The target is a SinR family protein from Comamonadaceae.

Target sequence: MNKILFGYDLNKQGQDYAALIKRIQATFPNYWHCLDSTWIVETPSSATQVRDWLSPLIDSNDELFVVDITGKQAAWKGFTGTCSSWLSDNL

Starting nanobody, numbered sequentially along the chain: EVQLVESGGGVVQPGGSLRLSCAASGFTVSDAFLYWYRQAAGIERELIASIALDGVTDYVDSVKGRFTISRDNSENTMYLQMNSLRAEDTGLYYCTAAIPIGITPEIRTYRAYWGQGTLVTVSS

The predicted pose of the binder on its target:
Amino acid sequence: MNKILFGYDLNKQGQDYAALIKRIQATFPNYWHCLDSTWIVETPSSATQVRDWLSPLIDSNDELFVVDITGKQAAWKGFTGTCSSWLSDNL
Amino acid sequence: EVQLVESGGGVVQPGGSLRLSCAASGFTVSDAFLYWYRQAAGIERELIASIALDGVTDYVDSVKGRFTISRDNSENTMYLQMNSLRAEDTGLYYCTAAIPIGITPEIRTYRAYWGQGTLVTVSS
Repeated sequence: MNKILFGYDLNKQGQDYAALIKRIQATFPNYWHCLDSTWIVETPSSATQVRDWLSPLIDSNDELFVVDITGKQAAWKGFTGTCSSWLSDNL
Repeated sequence: EVQLVESGGGVVQPGGSLRLSCAASGFTVSDAFLYWYRQAAGIERELIASIALDGVTDYVDSVKGRFTISRDNSENTMYLQMNSLRAEDTGLYYCTAAIPIGITPEIRTYRAYWGQGTLVTVSS
């Protein structure tokens, strides 16, 4: 299973973010979304496959970055509660 | 106690069909992410079919159009309908459930449960 981090910058012209969030939440059993536009998901898919899966859910003028962070060192600041413990347990 | 029990495996000729069943207890199948994996001899387990929490299904390319994953909430059972079977479909088939835990919009985690597997042999 891979740990895939992705982030997006959606056009401010009224993109329906609720549908995107709902679709991501319905697809991945293990996710972290404690930043406004950043997710970490657990998936057998590659970063390329996750990018391709996300692309039809966003507009052509939106930006998307996807990276496989499996087995990489991580550090964070300011998260508490389940947001922090999820990172400790999964990264 | 969560349990998953597979059944329906057997020996079938190429081109034949089988329907695998995965009876669930200890949770409701509509509350979980559901999967079928298979393992051929000497190969790692591969994910072949899934049902997302909202019921959307997905398949690996090698089984698309031939296999159908489904669930029946009234029987608390998931199924894999396998048509047009080939020799390369031979293997041990596992059902799996990822049951969500943690209730926030920001995070989700899960517990994974596995059945013991049912053997499918496609004889040449």

All structures and effects on binding described here are computed predictions, not laboratory measurements.

## Step 1: F33S/R108F

The starting design takes two swaps. Its F33, in CDR1, rests on target A26, T27, F28 and P29. Its R108, in CDR3, lies against target P29 and Y31 and hydrogen-bonds to the Q25 backbone, while its main chain bonds to Y31 and W86.

Under F33S/R108F, predicted binding is far worse, and the starting design remains the current lead. The variant has no reliable placement on the target. Losing either the aromatic ring or the arginine's hydrogen-bond donors could be responsible.

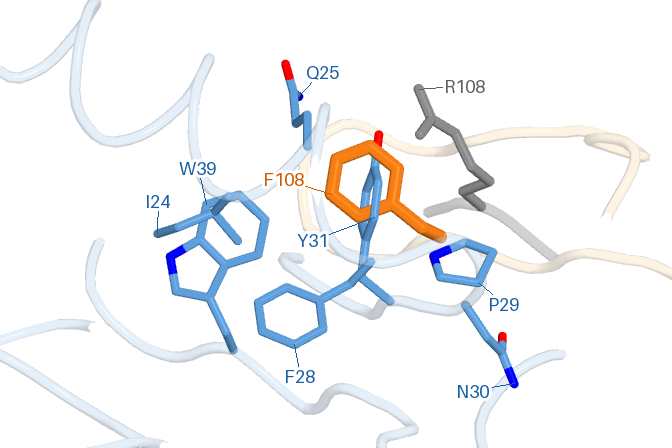
R108F near target Q25, P29 and Y31, with the variant laid onto the earlier pose, the old side chain gray, the new one orange and target residues blue. Throughout, dashed lines are the polar contacts of just the one model drawn; some don't hold up in repeat predictions, and the text doesn't count them.

## Step 2: I107V

This swap trims a carbon from I107, a CDR3 residue nestled against target W32, T82 and W86. With I107V, the binder is predicted to bind more readily, and it becomes the current lead.

Valine keeps those neighbors and adds target C83, while binder R108 trades its packing against target P29 for a hydrogen bond to that residue's backbone. The gain may come from the loop settling differently on this largely nonpolar patch.

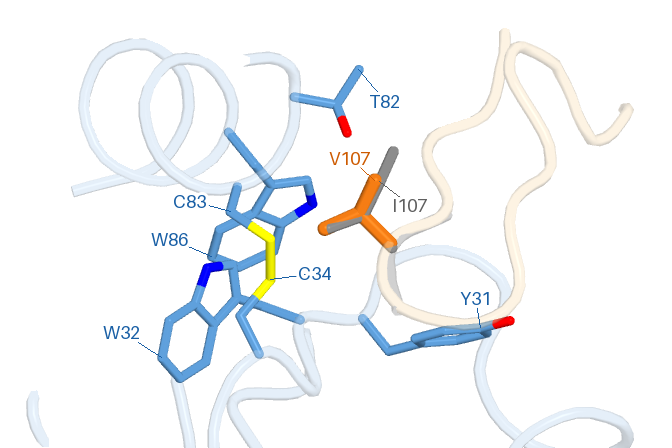
I107V among target W32, T82, C83 and W86.

## Step 3: F33Y

A hydroxyl is added to binder F33, the ring covering target A26 through P29. In comparison to the current lead, the binder carrying F33Y shows a large loss of predicted affinity and is dropped.

No dependable complex emerges. The ring may sit too snugly to accept another atom, or the hydroxyl may be buried without a hydrogen-bond partner.

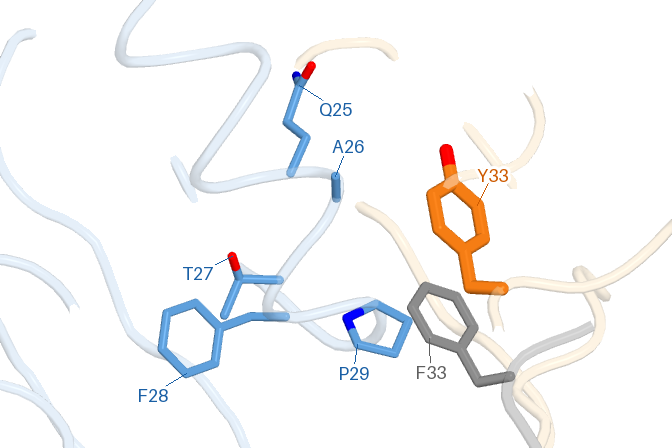
F33Y beside target A26, T27, F28 and P29.

## Step 4: I103R

Arginine replaces I103, a CDR3 residue with no persistent target contact. It seems from the prediction that the I103R variant binds about as strongly as the current lead, which stays in place.

The arginine finds no lasting partner either, which probably explains why so different a side chain matters so little in this design.

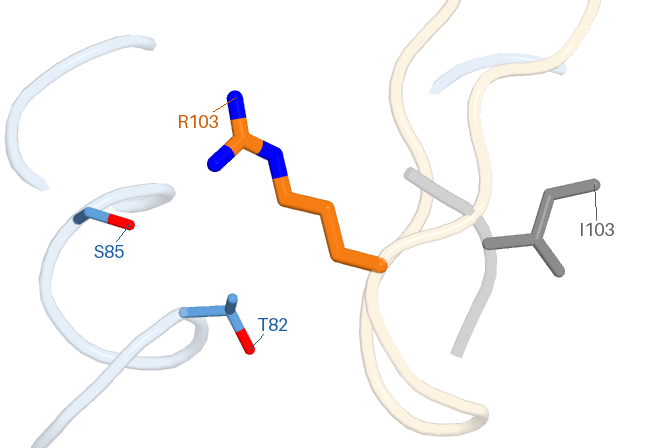
I103R with target T82 and S85.

## Step 5: F33N

Binder F33 gives up the ring that lies over target A26 through P29 for a small polar amide. Under F33N, computed binding is much worse, and the swap is discarded.

The binder cannot be placed with confidence. Since tyrosine also fares badly, the likely requirement is a large side chain that is nonpolar right to its tip.

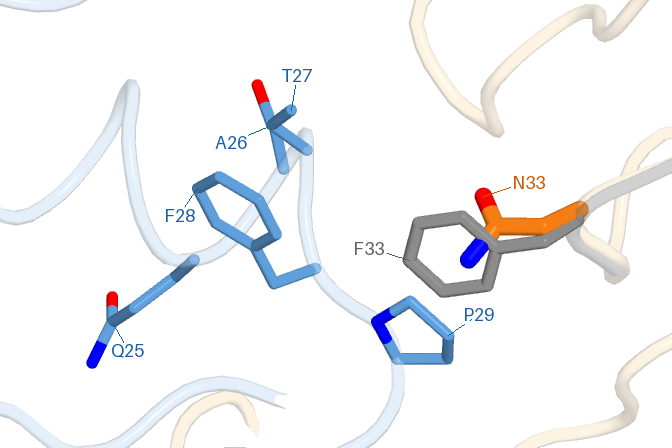
F33N laid onto the earlier pose, near target A26 through P29.

## Step 6: T109Y

Tyrosine replaces CDR3 residue T109, which only grazes target P29 and N30. With T109Y, the binder is expected to bind about as before, so threonine stays.

The tyrosine reaches target W86 and D89, lying against both and hydrogen-bonding to D89 and the W86 backbone. Binder R108 meanwhile loses its hydrogen bond to target P29 and returns to packing there. That change, or the cost of stripping water from an aspartate, may offset the added contacts.

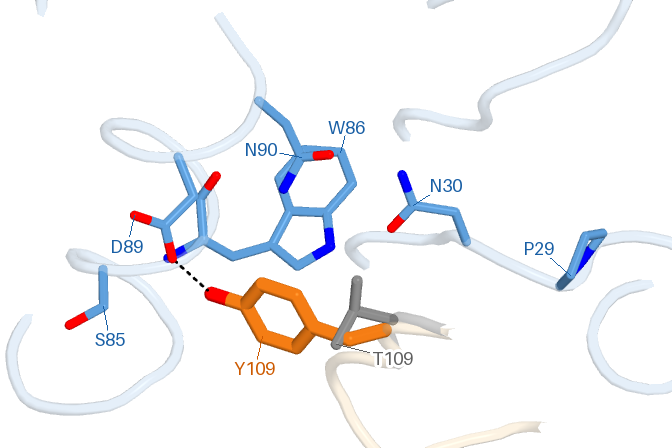
T109Y with target P29, N30, W86 and D89.

## Step 7: Y110N

Asparagine replaces Y110, a CDR3 residue that leans on target P29, N30 and E42 and hydrogen-bonds to E42. Compared with the current lead, the binder carrying Y110N shows a steep fall in modelled affinity and is set aside.

The pose shifts. N110 contacts target Y31 and forms hydrogen bonds with P29, Y31 and W86, and binder Y35 picks up target A26 and P29. However, the E42 contact is gone, and binder F33 slips off target T27, F28 and P29. The tyrosine probably helps hold the orientation that seats F33.

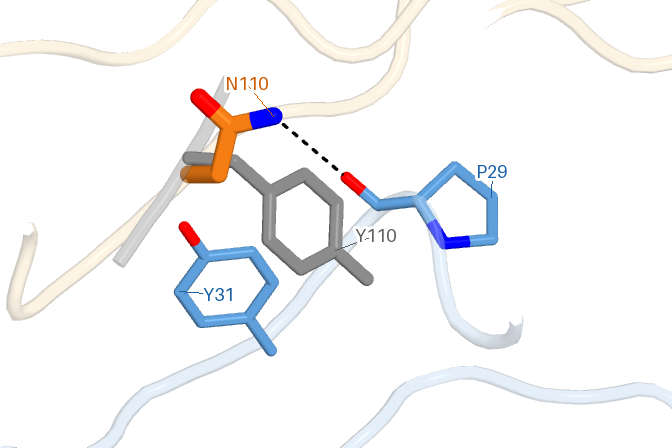
Y110N near target P29 and Y31, with the old binder laid onto the new pose.

## Step 8: V107I/Y110S

Binder V107, touching target W32, T82, C83 and W86, reverts to isoleucine, while Y110, touching target P29, N30 and E42, becomes serine. The V107I/Y110S variant seems, as modelled, to bind far less strongly than the current lead, and neither swap is kept.

There is no trustworthy pose to inspect. Given step 7, losing the tyrosine is the likelier cause, although this pair does not separate the two effects.

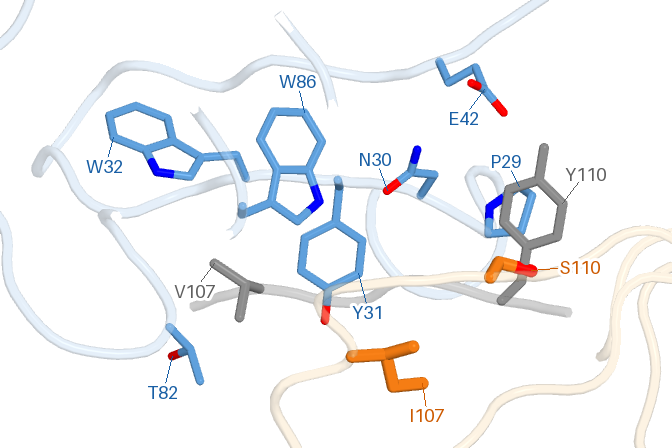
V107I/Y110S laid onto the earlier pose, with target P29, W32, E42 and W86.

## Step 9: D54W

Tryptophan replaces D54, a CDR2 residue that forms a salt bridge with target R23 and touches A26. Under D54W, predicted binding is worse, so aspartate is retained.

The indole spreads over target K22, R23 and A26. Elsewhere, binder V107 loses target W32 and T82, and binder I103 gains T82. Broader packing apparently does not make up for the missing charge pair and the disturbed CDR3.

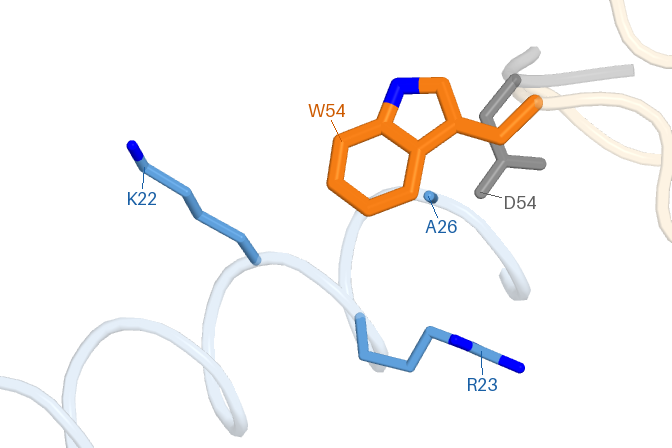
D54W against target K22, R23 and A26.

## Step 10: D54S

The same binder aspartate, paired with target R23 and touching A26, now becomes serine. With D54S, the binder is predicted to bind much less readily, and the current lead stands.

S54 makes only a main-chain hydrogen bond with target A26, and binder V107 loses target W32. Both swaps at 54 remove the salt bridge, and serine may suffer more because it offers none of tryptophan's compensating surface.

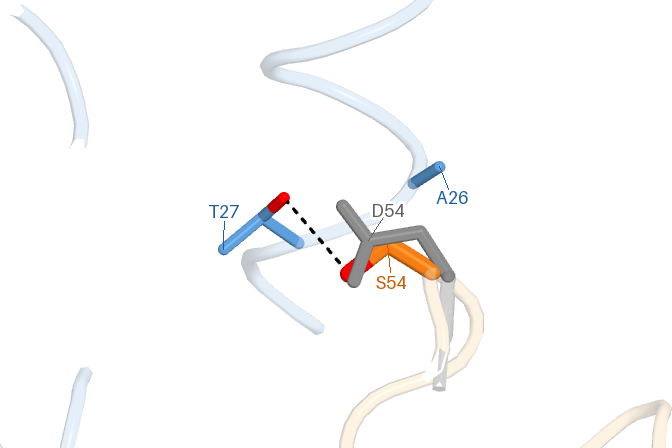
D54S near target A26 and T27, with the old binder laid onto the new pose.

## Step 11: R108K

Lysine replaces binder R108, whose side chain lies on target Y31 and hydrogen-bonds to the backbone of Q25, F28 and P29. Relative to the current lead, the binder carrying R108K shows a large loss of computed affinity and goes no further.

Lysine preserves most contacts, but merely touches target P29 instead of bonding to it. In CDR2, L53 loses its hydrogen bond to target A26, and D54 loses both R23 and A26. Positive charge alone seems insufficient: arginine's flat guanidinium group can bridge backbone carbonyls in a way that a single amine cannot.

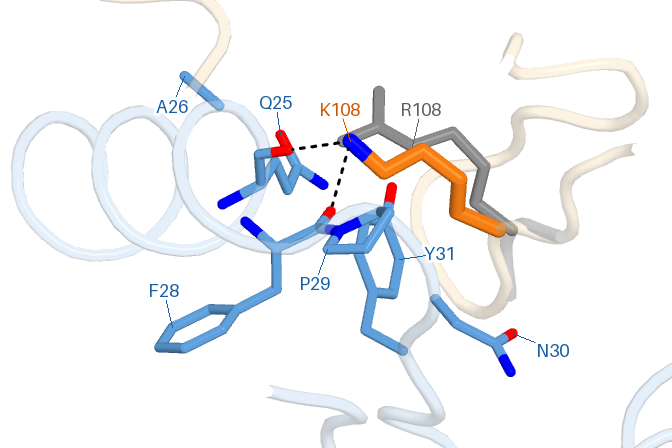
R108K beside target Q25, F28, P29 and Y31.

## Step 12: L53K

Lysine replaces CDR2 residue L53, whose main chain hydrogen-bonds to that of target A26. The prediction suggests that the L53K variant binds far less strongly than the current lead, so leucine stays.

K53 loses the bond and hardly reaches A26, while binder R108 gains packing against target P29. A side chain can influence where its backbone sits, and a charged one may draw this loop toward water.

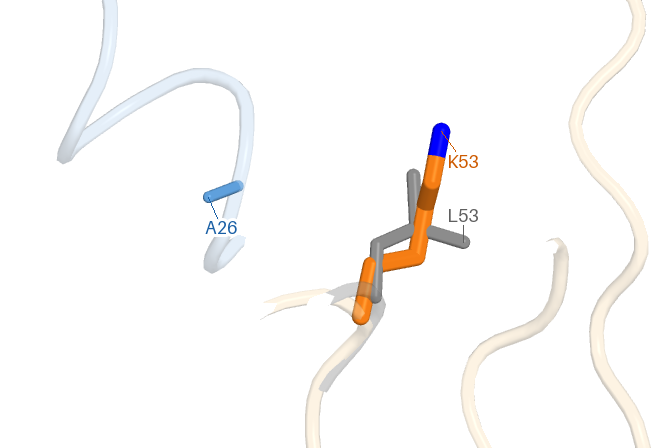
L53K next to target A26.

## Step 13: A52F

A phenyl ring is added to A52, a CDR2 residue that only brushes target A26 and T27. Under A52F, predicted binding is better, and this variant becomes the current lead.

F52 settles against target T27 with no contacts lost elsewhere. The ring probably fills space that alanine leaves open.

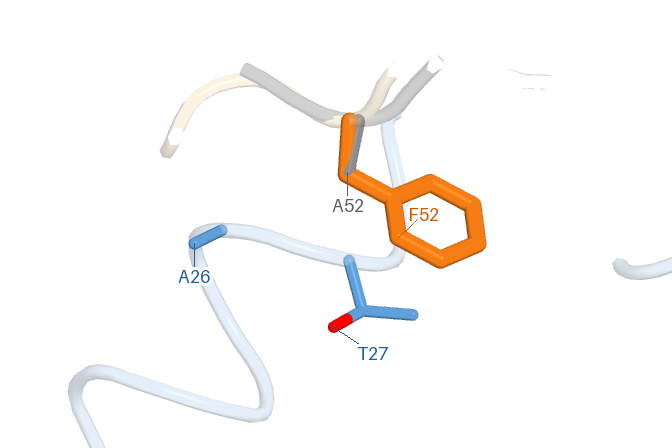
A52F beside target A26 and T27.

## Step 14: I103R/R108G

Binder I103, still without a stable partner, becomes arginine. Binder R108 becomes glycine, losing the side chain that lies on target Y31 and bonds to the backbone of Q25, F28 and P29. With I103R/R108G, the binder is expected to bind more readily, and both swaps enter the current lead.

R103 now lies on target Y31 and hydrogen-bonds to the Q25 and P29 backbone, while G108 keeps the main-chain bonds to Y31 and W86. In effect, an arginine serves the same site from another position in the loop. I103R alone changes little in step 4, so the swaps probably cooperate, with glycine clearing the space. R108G is not tested alone.

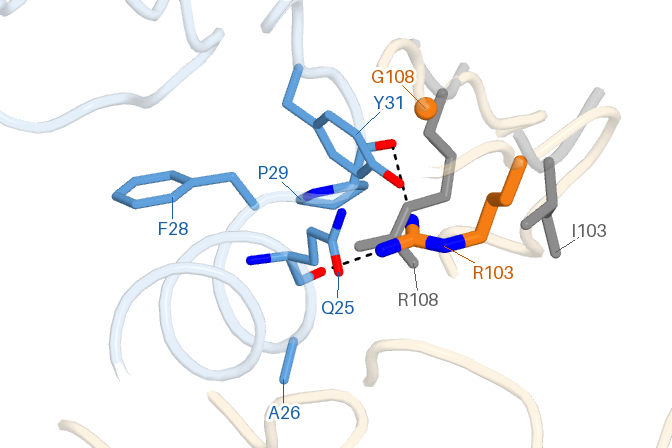
I103R/R108G with target Q25, F28, P29 and Y31.

## Step 15: F52E

Glutamate replaces binder F52, the ring resting on target T27. In comparison to the current lead, the binder carrying F52E shows a sharp drop in predicted affinity, and phenylalanine is kept.

E52 still touches target T27, hydrogen-bonds to it and forms a salt bridge with R23, although binder L53 loses its packing against target A26. These contacts do not explain so large a drop. Partly burying a carboxylate close to binder D54 may cost more than the new bonds return.

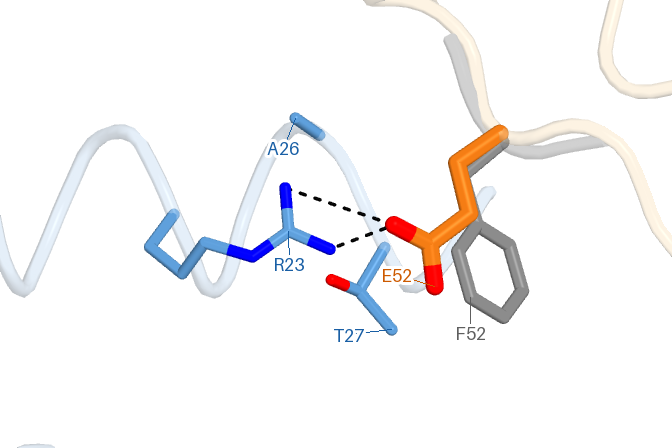
F52E near target R23, A26 and T27.

## Step 16: V107I

Binder V107, now touching target T82, C83 and W86, returns to isoleucine. It seems that the V107I variant, as computed, binds about as strongly as the current lead, so valine remains.

Isoleucine adds target W32 and C34 without a clear benefit. Valine's advantage in step 2 therefore appears to depend on the surrounding sequence.

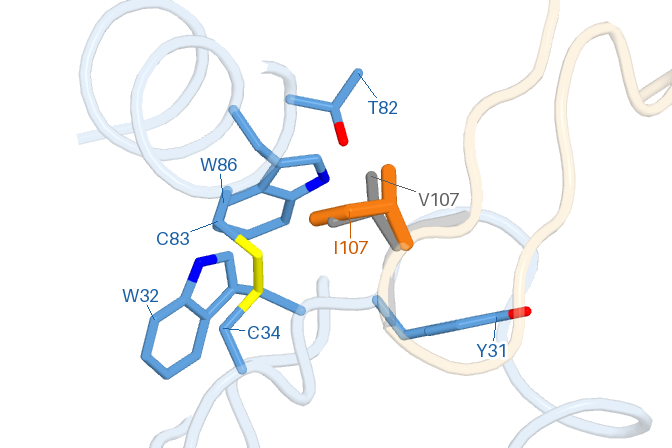
V107I among target W32, C34, T82, C83 and W86.

## Step 17: R103V/V107F

Valine replaces binder R103, which engages target Q25, P29 and Y31, and phenylalanine replaces V107, which meets target T82, C83 and W86. Under R103V/V107F, modelled binding is far worse, and neither swap is carried forward.

V103 loses the hydrogen bonds and only skims target Y31. F107 keeps T82 and bonds to Y31 through its main chain, but leaves C83 and W86. The vacated arginine site, an oversized ring or both could account for the loss.

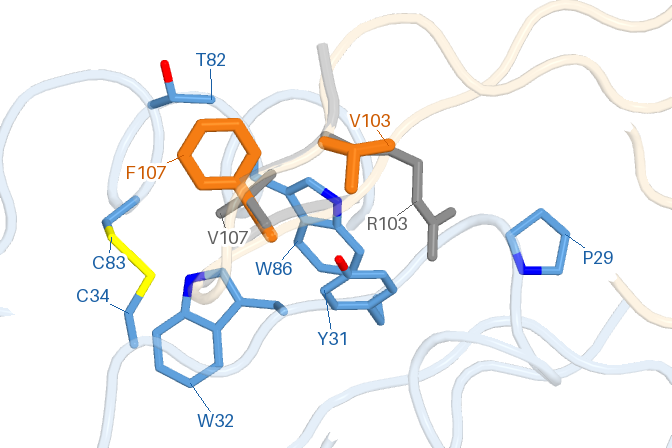
R103V/V107F with target P29, Y31, T82, C83 and W86.

## The resulting design

The best design overall comes from step 14 and carries A52F/I103R/I107V/R108G. It has a confidently modelled interface and is predicted to bind far better than the starting nanobody.

Final sequence: EVQLVESGGGVVQPGGSLRLSCAASGFTVSDAFLYWYRQAAGIERELIASIFLDGVTDYVDSVKGRFTISRDNSENTMYLQMNSLRAEDTGLYYCTAAIPIGRTPEVGTYRAYWGQGTLVTVSS

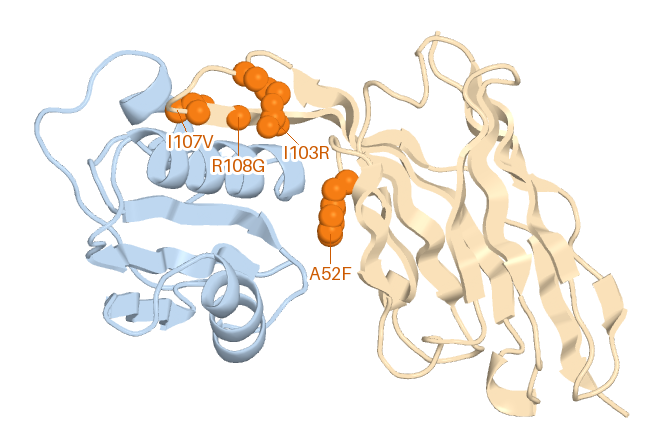
The whole final complex, with the target pale blue, the binder pale orange and the side chains that differ from the start as orange spheres.

## What the predictions favor

The predictions favor a binder that surrounds the end of the target's R23 to T27 helix and the loop and strand that follow. Binder F33 covers target A26 through P29, and F52 adds a nonpolar ring against T27. Binder L53 holds a main-chain bond to target A26, and D54 supplies the negative charge for R23.

In CDR3, they favor an arginine reaching the backbone of target Q25 and P29, best delivered here from position 103 with glycine at 108. Binder E106 and G108 pair their main chains with target H33 and Y31. Position 107 suits valine or isoleucine against target T82, C83 and W86, and Y110 provides a ring and a hydrogen bond at target P29, N30 and E42.

They disfavor polar replacements at binder 33, even tyrosine, as well as glutamate at 52, lysine at 53, loss of the acid at 54 and small polar residues at 110. The CDR3 arginine can be relocated, but lysine is predicted to be a poor substitute for it at 108. Extra contacts, as with T109Y or F52E, are not enough in themselves to improve predicted binding.